Q: Which surface does this nanobody cover on its target, the ribonuclease P protein component from Psychroflexus?

The target sequence is: MAKQTIYKTERLKSRKAIDRLFSQRQFNKAFPLKLQYEITTNTHHQFAVVVPKRLHKHAVDRNKIKRQIREAFRLQKHELQQKVHFNMMFIYTSPQQLQFEQIFKAVKRHISFLNQLKS

The starting nanobody is: QVQLVESGGGLVQAGGSLRLSCAASGSLSNIILMGWYRQAPGKQRELVAVIFSSGSTVYADSVEGRSTISSDNAKNTVYLQLSSLKPEDTAVYYCNALKRTGRSGFYTAAYWGQGTQVTVSS

The predicted pose of the binder on its target:
């Protein structure tokens, strides 16, 4: 089976964890995405996607961008080869709806960054 | 609605080269990218390379410098040239296409081939 799926358990939903990610200083930038992250003792990675309302006022547009970010991560998620597991928050930082290619390449850069971290 | 057929796999000695082909057919409008993934026994499927409709490419770190993805749009075919092959490149290689669908291209659909085996002997 060659499908790349996002399991429900891979979605970061804990408000406490999301709030912690917003308040802490561990991040990486690869336009158009900012990645905030933390190392966890979980048995799997979890991630959330944020598209700020101040940058994209229409919910349809935000949902499209969120879907593109999730798709870009789904297609590359097994390239994340660290032994530790992360909580991750991808934040869209552009006021424009950029091409999927740019989002895909940004996700690749964030995965490479995480792989280079000392564990 | 999109069919992908891989070919070009086989047995090759370490240090050798192979060229994989992926022929696409069916409803081919609005394809965003085509690419290659691989899965070795007991391992997760991993990205190898993608080529976007723009012609831009992305390679996994493990194959960068040893692989080239290209397209022949007249034949609706994508190629993956693998060189300096190592035993750890042994895997089933899958072709993939991502197509924009729905009204205004809001959704995407992913299509996969059946796979072609590459075996690299030491």

A: It covers a mostly helical face. One stretch, from target K64 to E79, mixes charged side chains with L75; another presents F100 and F104 beside E101, K105 and K108. The binder meets them with its CDR loops and part of its framework. Numbering is sequential along each chain, rather than following an antibody scheme. Every structure and binding effect here is computed, not measured.

Q: Each step tries a swap on the parent, the best design so far. What does A110E do in the binder's CDR3?

A: It is predicted to bind better. Alanine has no steady partner, whereas glutamate reaches target R74 and forms a salt bridge. That pairing of opposite charges probably outweighs the contact lost between binder L98 and target E71. A110E joins the parent.

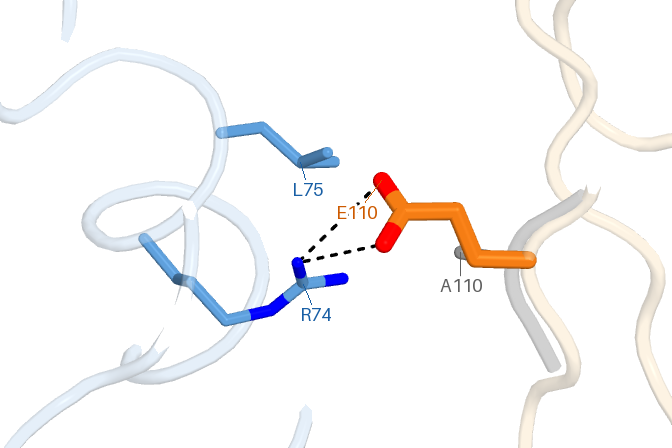
A110E beside target R74 and L75, with the old side chain gray, the new one orange and target residues blue. Dashes in these pictures mark polar contacts in a single prediction; the text follows the consensus of the predictions, so the two can differ.

Q: What about L33F in CDR1?

A: Predicted binding stays about the same. Leucine only grazes target L75, F100 and F104, while the larger ring rests against L75 and F104. The framework also gains contact with target M1, but other contacts go, including that of binder F52 with target F100. Gains and losses may cancel, and the parent keeps leucine.

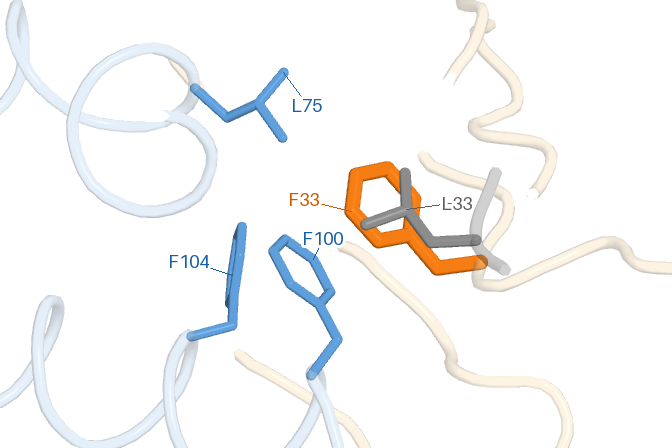
L33F with target L75, F100 and F104.

Q: And Y107L in CDR3?

A: The variant is expected to bind much like the parent. Tyrosine lies against target R67, and leucine finds no lasting partner, so that contact seems to contribute little here. Y107 stays.

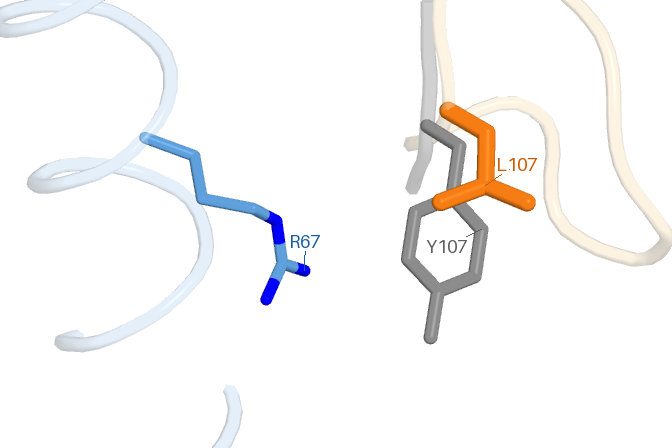
Y107L with target R67.

Q: How does the neighboring swap F106I fare?

A: It makes little difference to predicted binding. Phenylalanine touches target N63, K64 and R67; the smaller, branched isoleucine retains only K64. This parent apparently gains little from the ring's wider reach, but the swap is not adopted.

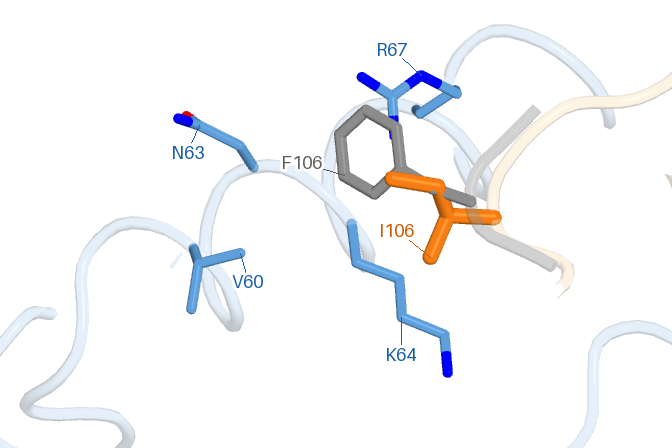
F106I with target V60, N63, K64 and R67.

Q: What happens with Y59R in CDR2?

A: It is predicted to bind neither better nor worse. Tyrosine and arginine both just brush target K108, suggesting a position at the margin of the interface. Binder W112 picks up target M1 without evident benefit, and the parent stands.

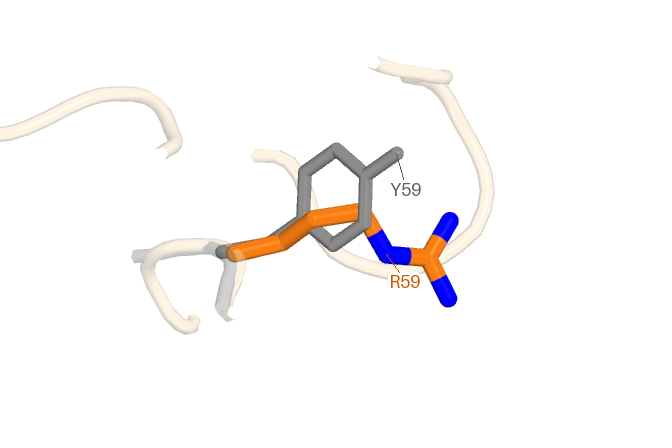
Y59R, with no target residue near enough to be drawn.

Q: What does T108S do in CDR3?

A: Expected binding is essentially unchanged. Both side chains carry a hydroxyl that hydrogen-bonds to target E71, so threonine's methyl group looks dispensable. Contacts gained elsewhere, including binder L98 with target E71, bring no clear advantage. T108 remains.

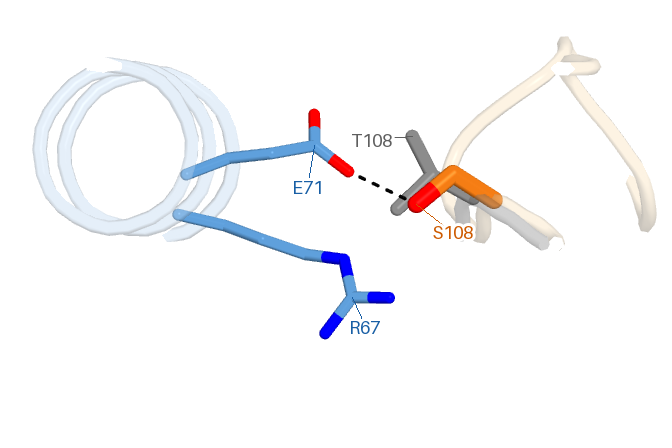
T108S with target R67 and E71.

Q: Back at binder position 106, what about F106D?

A: This design is predicted to bind about as well as the parent. Aspartate gives up the ring's contact with target N63, still touches K64 and R67, and forms a salt bridge with R67. The charge pair may only make up for the lost nonpolar surface, and phenylalanine stays.

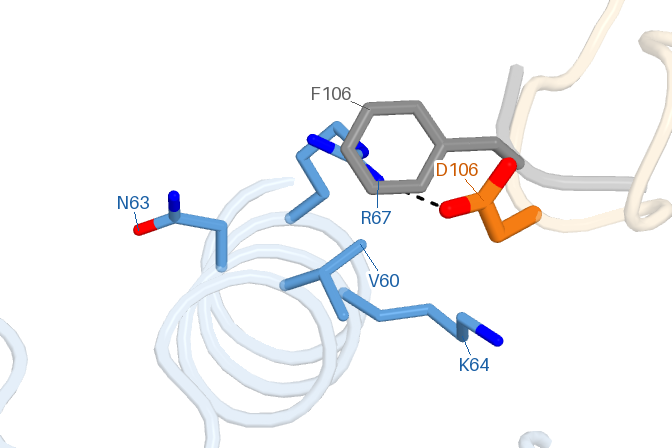
F106D with target V60, N63, K64 and R67.

Q: And S56T in CDR2?

A: No real change in binding is predicted. In this parent, serine hydrogen-bonds to target K105, while threonine bonds to E101 instead. A hydroxyl can donate or accept, so this looks like an even exchange of partners. The parent keeps S56.

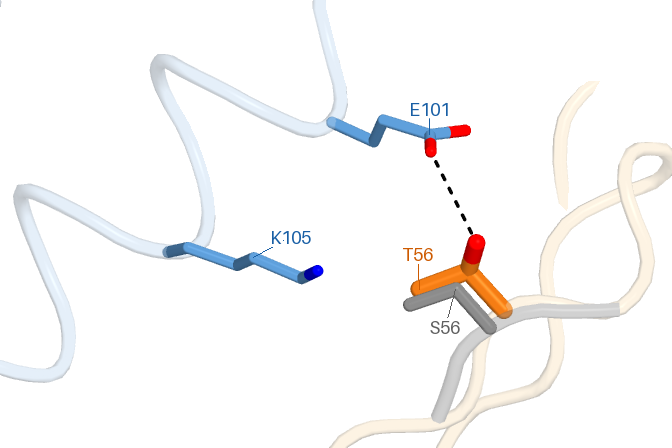
S56T with target E101 and K105.

Q: What comes of V50L, also in CDR2?

A: It is expected to be a weaker binder. Leucine sits against target F104 just as valine does, but hydrogen bonds disappear between binder E46 and target Q81, and between binder D61 and target S112. The longer side chain may nudge the binder away from those partners. V50 is retained.

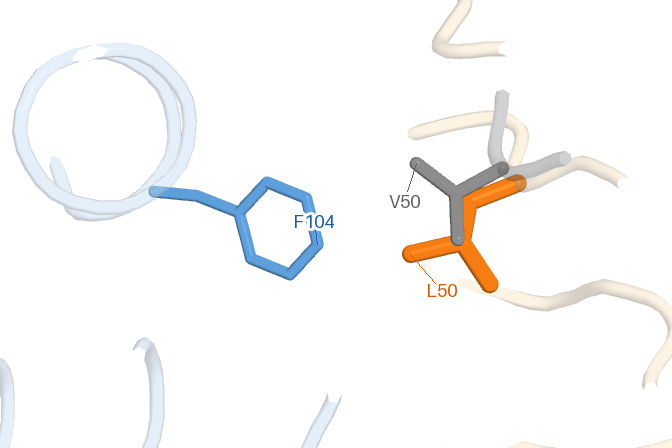
V50L with target F104.

Q: How about F106Y?

A: Predicted binding is on a par with the parent's. Tyrosine preserves the ring's contacts with target N63, K64 and R67 and adds a hydrogen bond to R67. An exposed bond competes with water, which may be why it adds so little. The swap is left out.

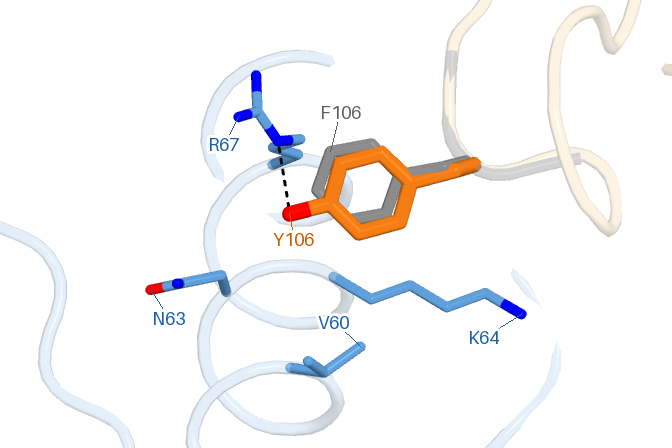
F106Y with target V60, N63, K64 and R67.

Q: What does the charge reversal R100E do in the binder's CDR3?

A: It is expected to be a stronger binder. Its own contacts do not explain why: arginine only skims target F100, and glutamate has no stable partner. Nearby, the backbone of binder G105 gains a hydrogen bond to target R67, binder L98 regains target E71, and binder F106 moves from target N63 and K64 toward Q68. An acidic loop plausibly settles more easily beside target K64 and R67. The parent now carries both A110E and R100E.

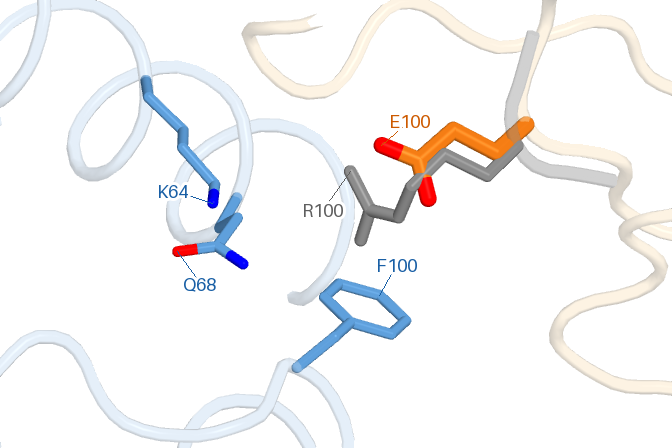
R100E with target K64, Q68 and F100.

Q: What about F52V in CDR2?

A: It is predicted to bind far worse. Phenylalanine lies across target F100, E101 and F104, whereas the valine variant cannot be placed on the target with confidence, so its contacts are unknown. Valine is probably too short to replace a ring that anchors the binder on this aromatic patch. F52 stays.

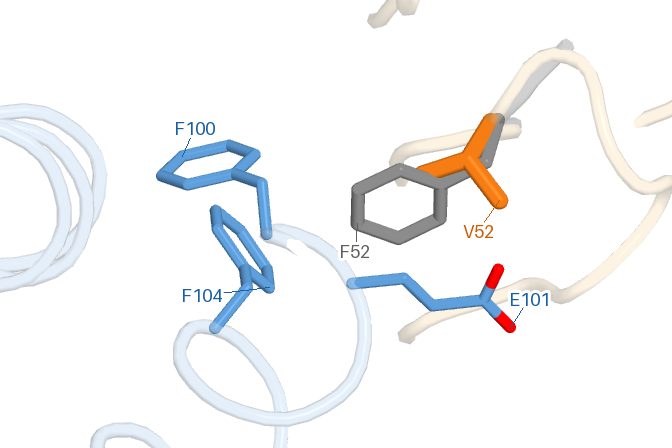
F52V, laid onto the parent's pose, with target F100, E101 and F104.

Q: How does F106I fare on the current parent?

A: This time it is predicted to bind worse. The ring now nestles against target R67, Q68, E71 and F100, while isoleucine manages only a backbone hydrogen bond to R67. Binder L98 also loses target E71, and binder Y107 loses its hydrogen bond to R67. New contacts from binder L33 and S104 apparently do not compensate. The same swap was neutral before R100E, which suggests that the ring matters more in its new seat. F106 is kept.

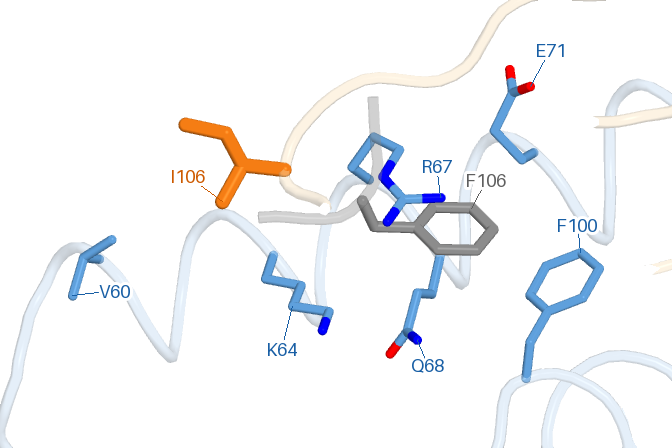
F106I with target V60, K64, R67, Q68, E71 and F100.

Q: And I32V in CDR1?

A: The expected strength of binding hardly moves. Valine, like isoleucine, touches target F100, so the shorter hydrophobic side chain seems sufficient. Binder L98 loses target E71 and binder F106 loses target R67, at no clear cost. The parent retains I32.

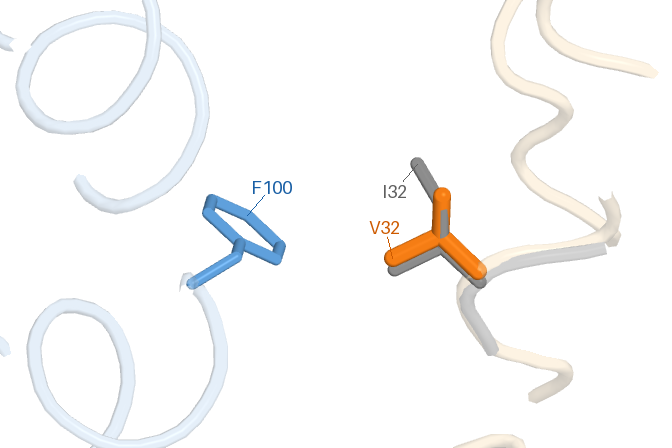
I32V with target F100.

Q: What does S56E do?

A: It is predicted to bind about equally well. Serine here hydrogen-bonds to target E101 and K105, and glutamate trades those bonds for a salt bridge with K105. Elsewhere, binder L33 gains target F100, while binder L98 loses both E71 and F100. The exchange appears even, so serine stays.

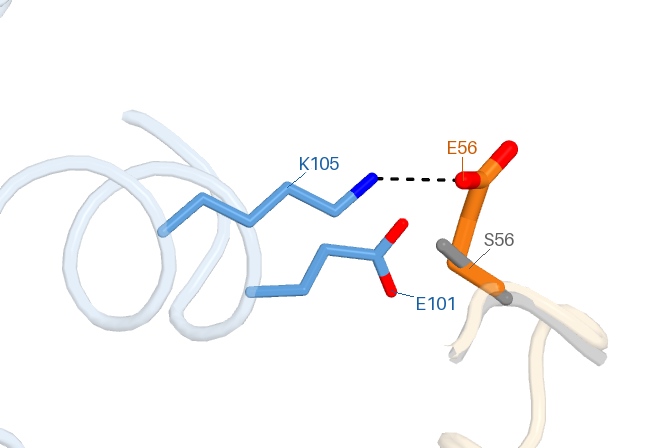
S56E with target E101 and K105.

Q: Which design is best overall?

A: The one carrying A110E and R100E. It is predicted to bind far better than the starting nanobody, and its interface is modelled with confidence.

Its sequence is: QVQLVESGGGLVQAGGSLRLSCAASGSLSNIILMGWYRQAPGKQRELVAVIFSSGSTVYADSVEGRSTISSDNAKNTVYLQLSSLKPEDTAVYYCNALKETGRSGFYTAEYWGQGTQVTVSS

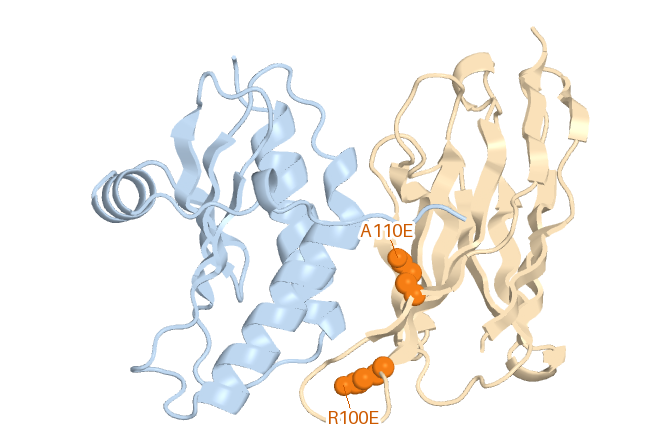
The final complex, with the target pale blue, the binder pale orange and the side chains that differ from the start as orange spheres.

Q: So what does this target want from a binder?

A: The predictions favor nonpolar cover for target F100 and F104: a large ring at binder position 52, a compact valine at 50, and a small or medium hydrophobic side chain at 32. For the target's basic stretch, they favor an acidic CDR3, with binder E110 paired to target R74 and glutamate rather than arginine at binder position 100. With both in place, phenylalanine is preferred to isoleucine at binder position 106.

Polar contacts complete the modelled interface. A hydroxyl at binder position 108 suits target E71, and serine, threonine or glutamate at 56 suits the region of target E101 and K105. Binder S54 meets target E101, D61 meets K108, and the L47 backbone meets E79, although no swap tests these directly.

The predictions argue against shrinking binder F52, lengthening V50, or assuming that a neutral swap stays neutral on a new parent. An added hydrogen bond or salt bridge is not enough by itself either, as F106Y, F106D and S56E all leave predicted binding about where it was.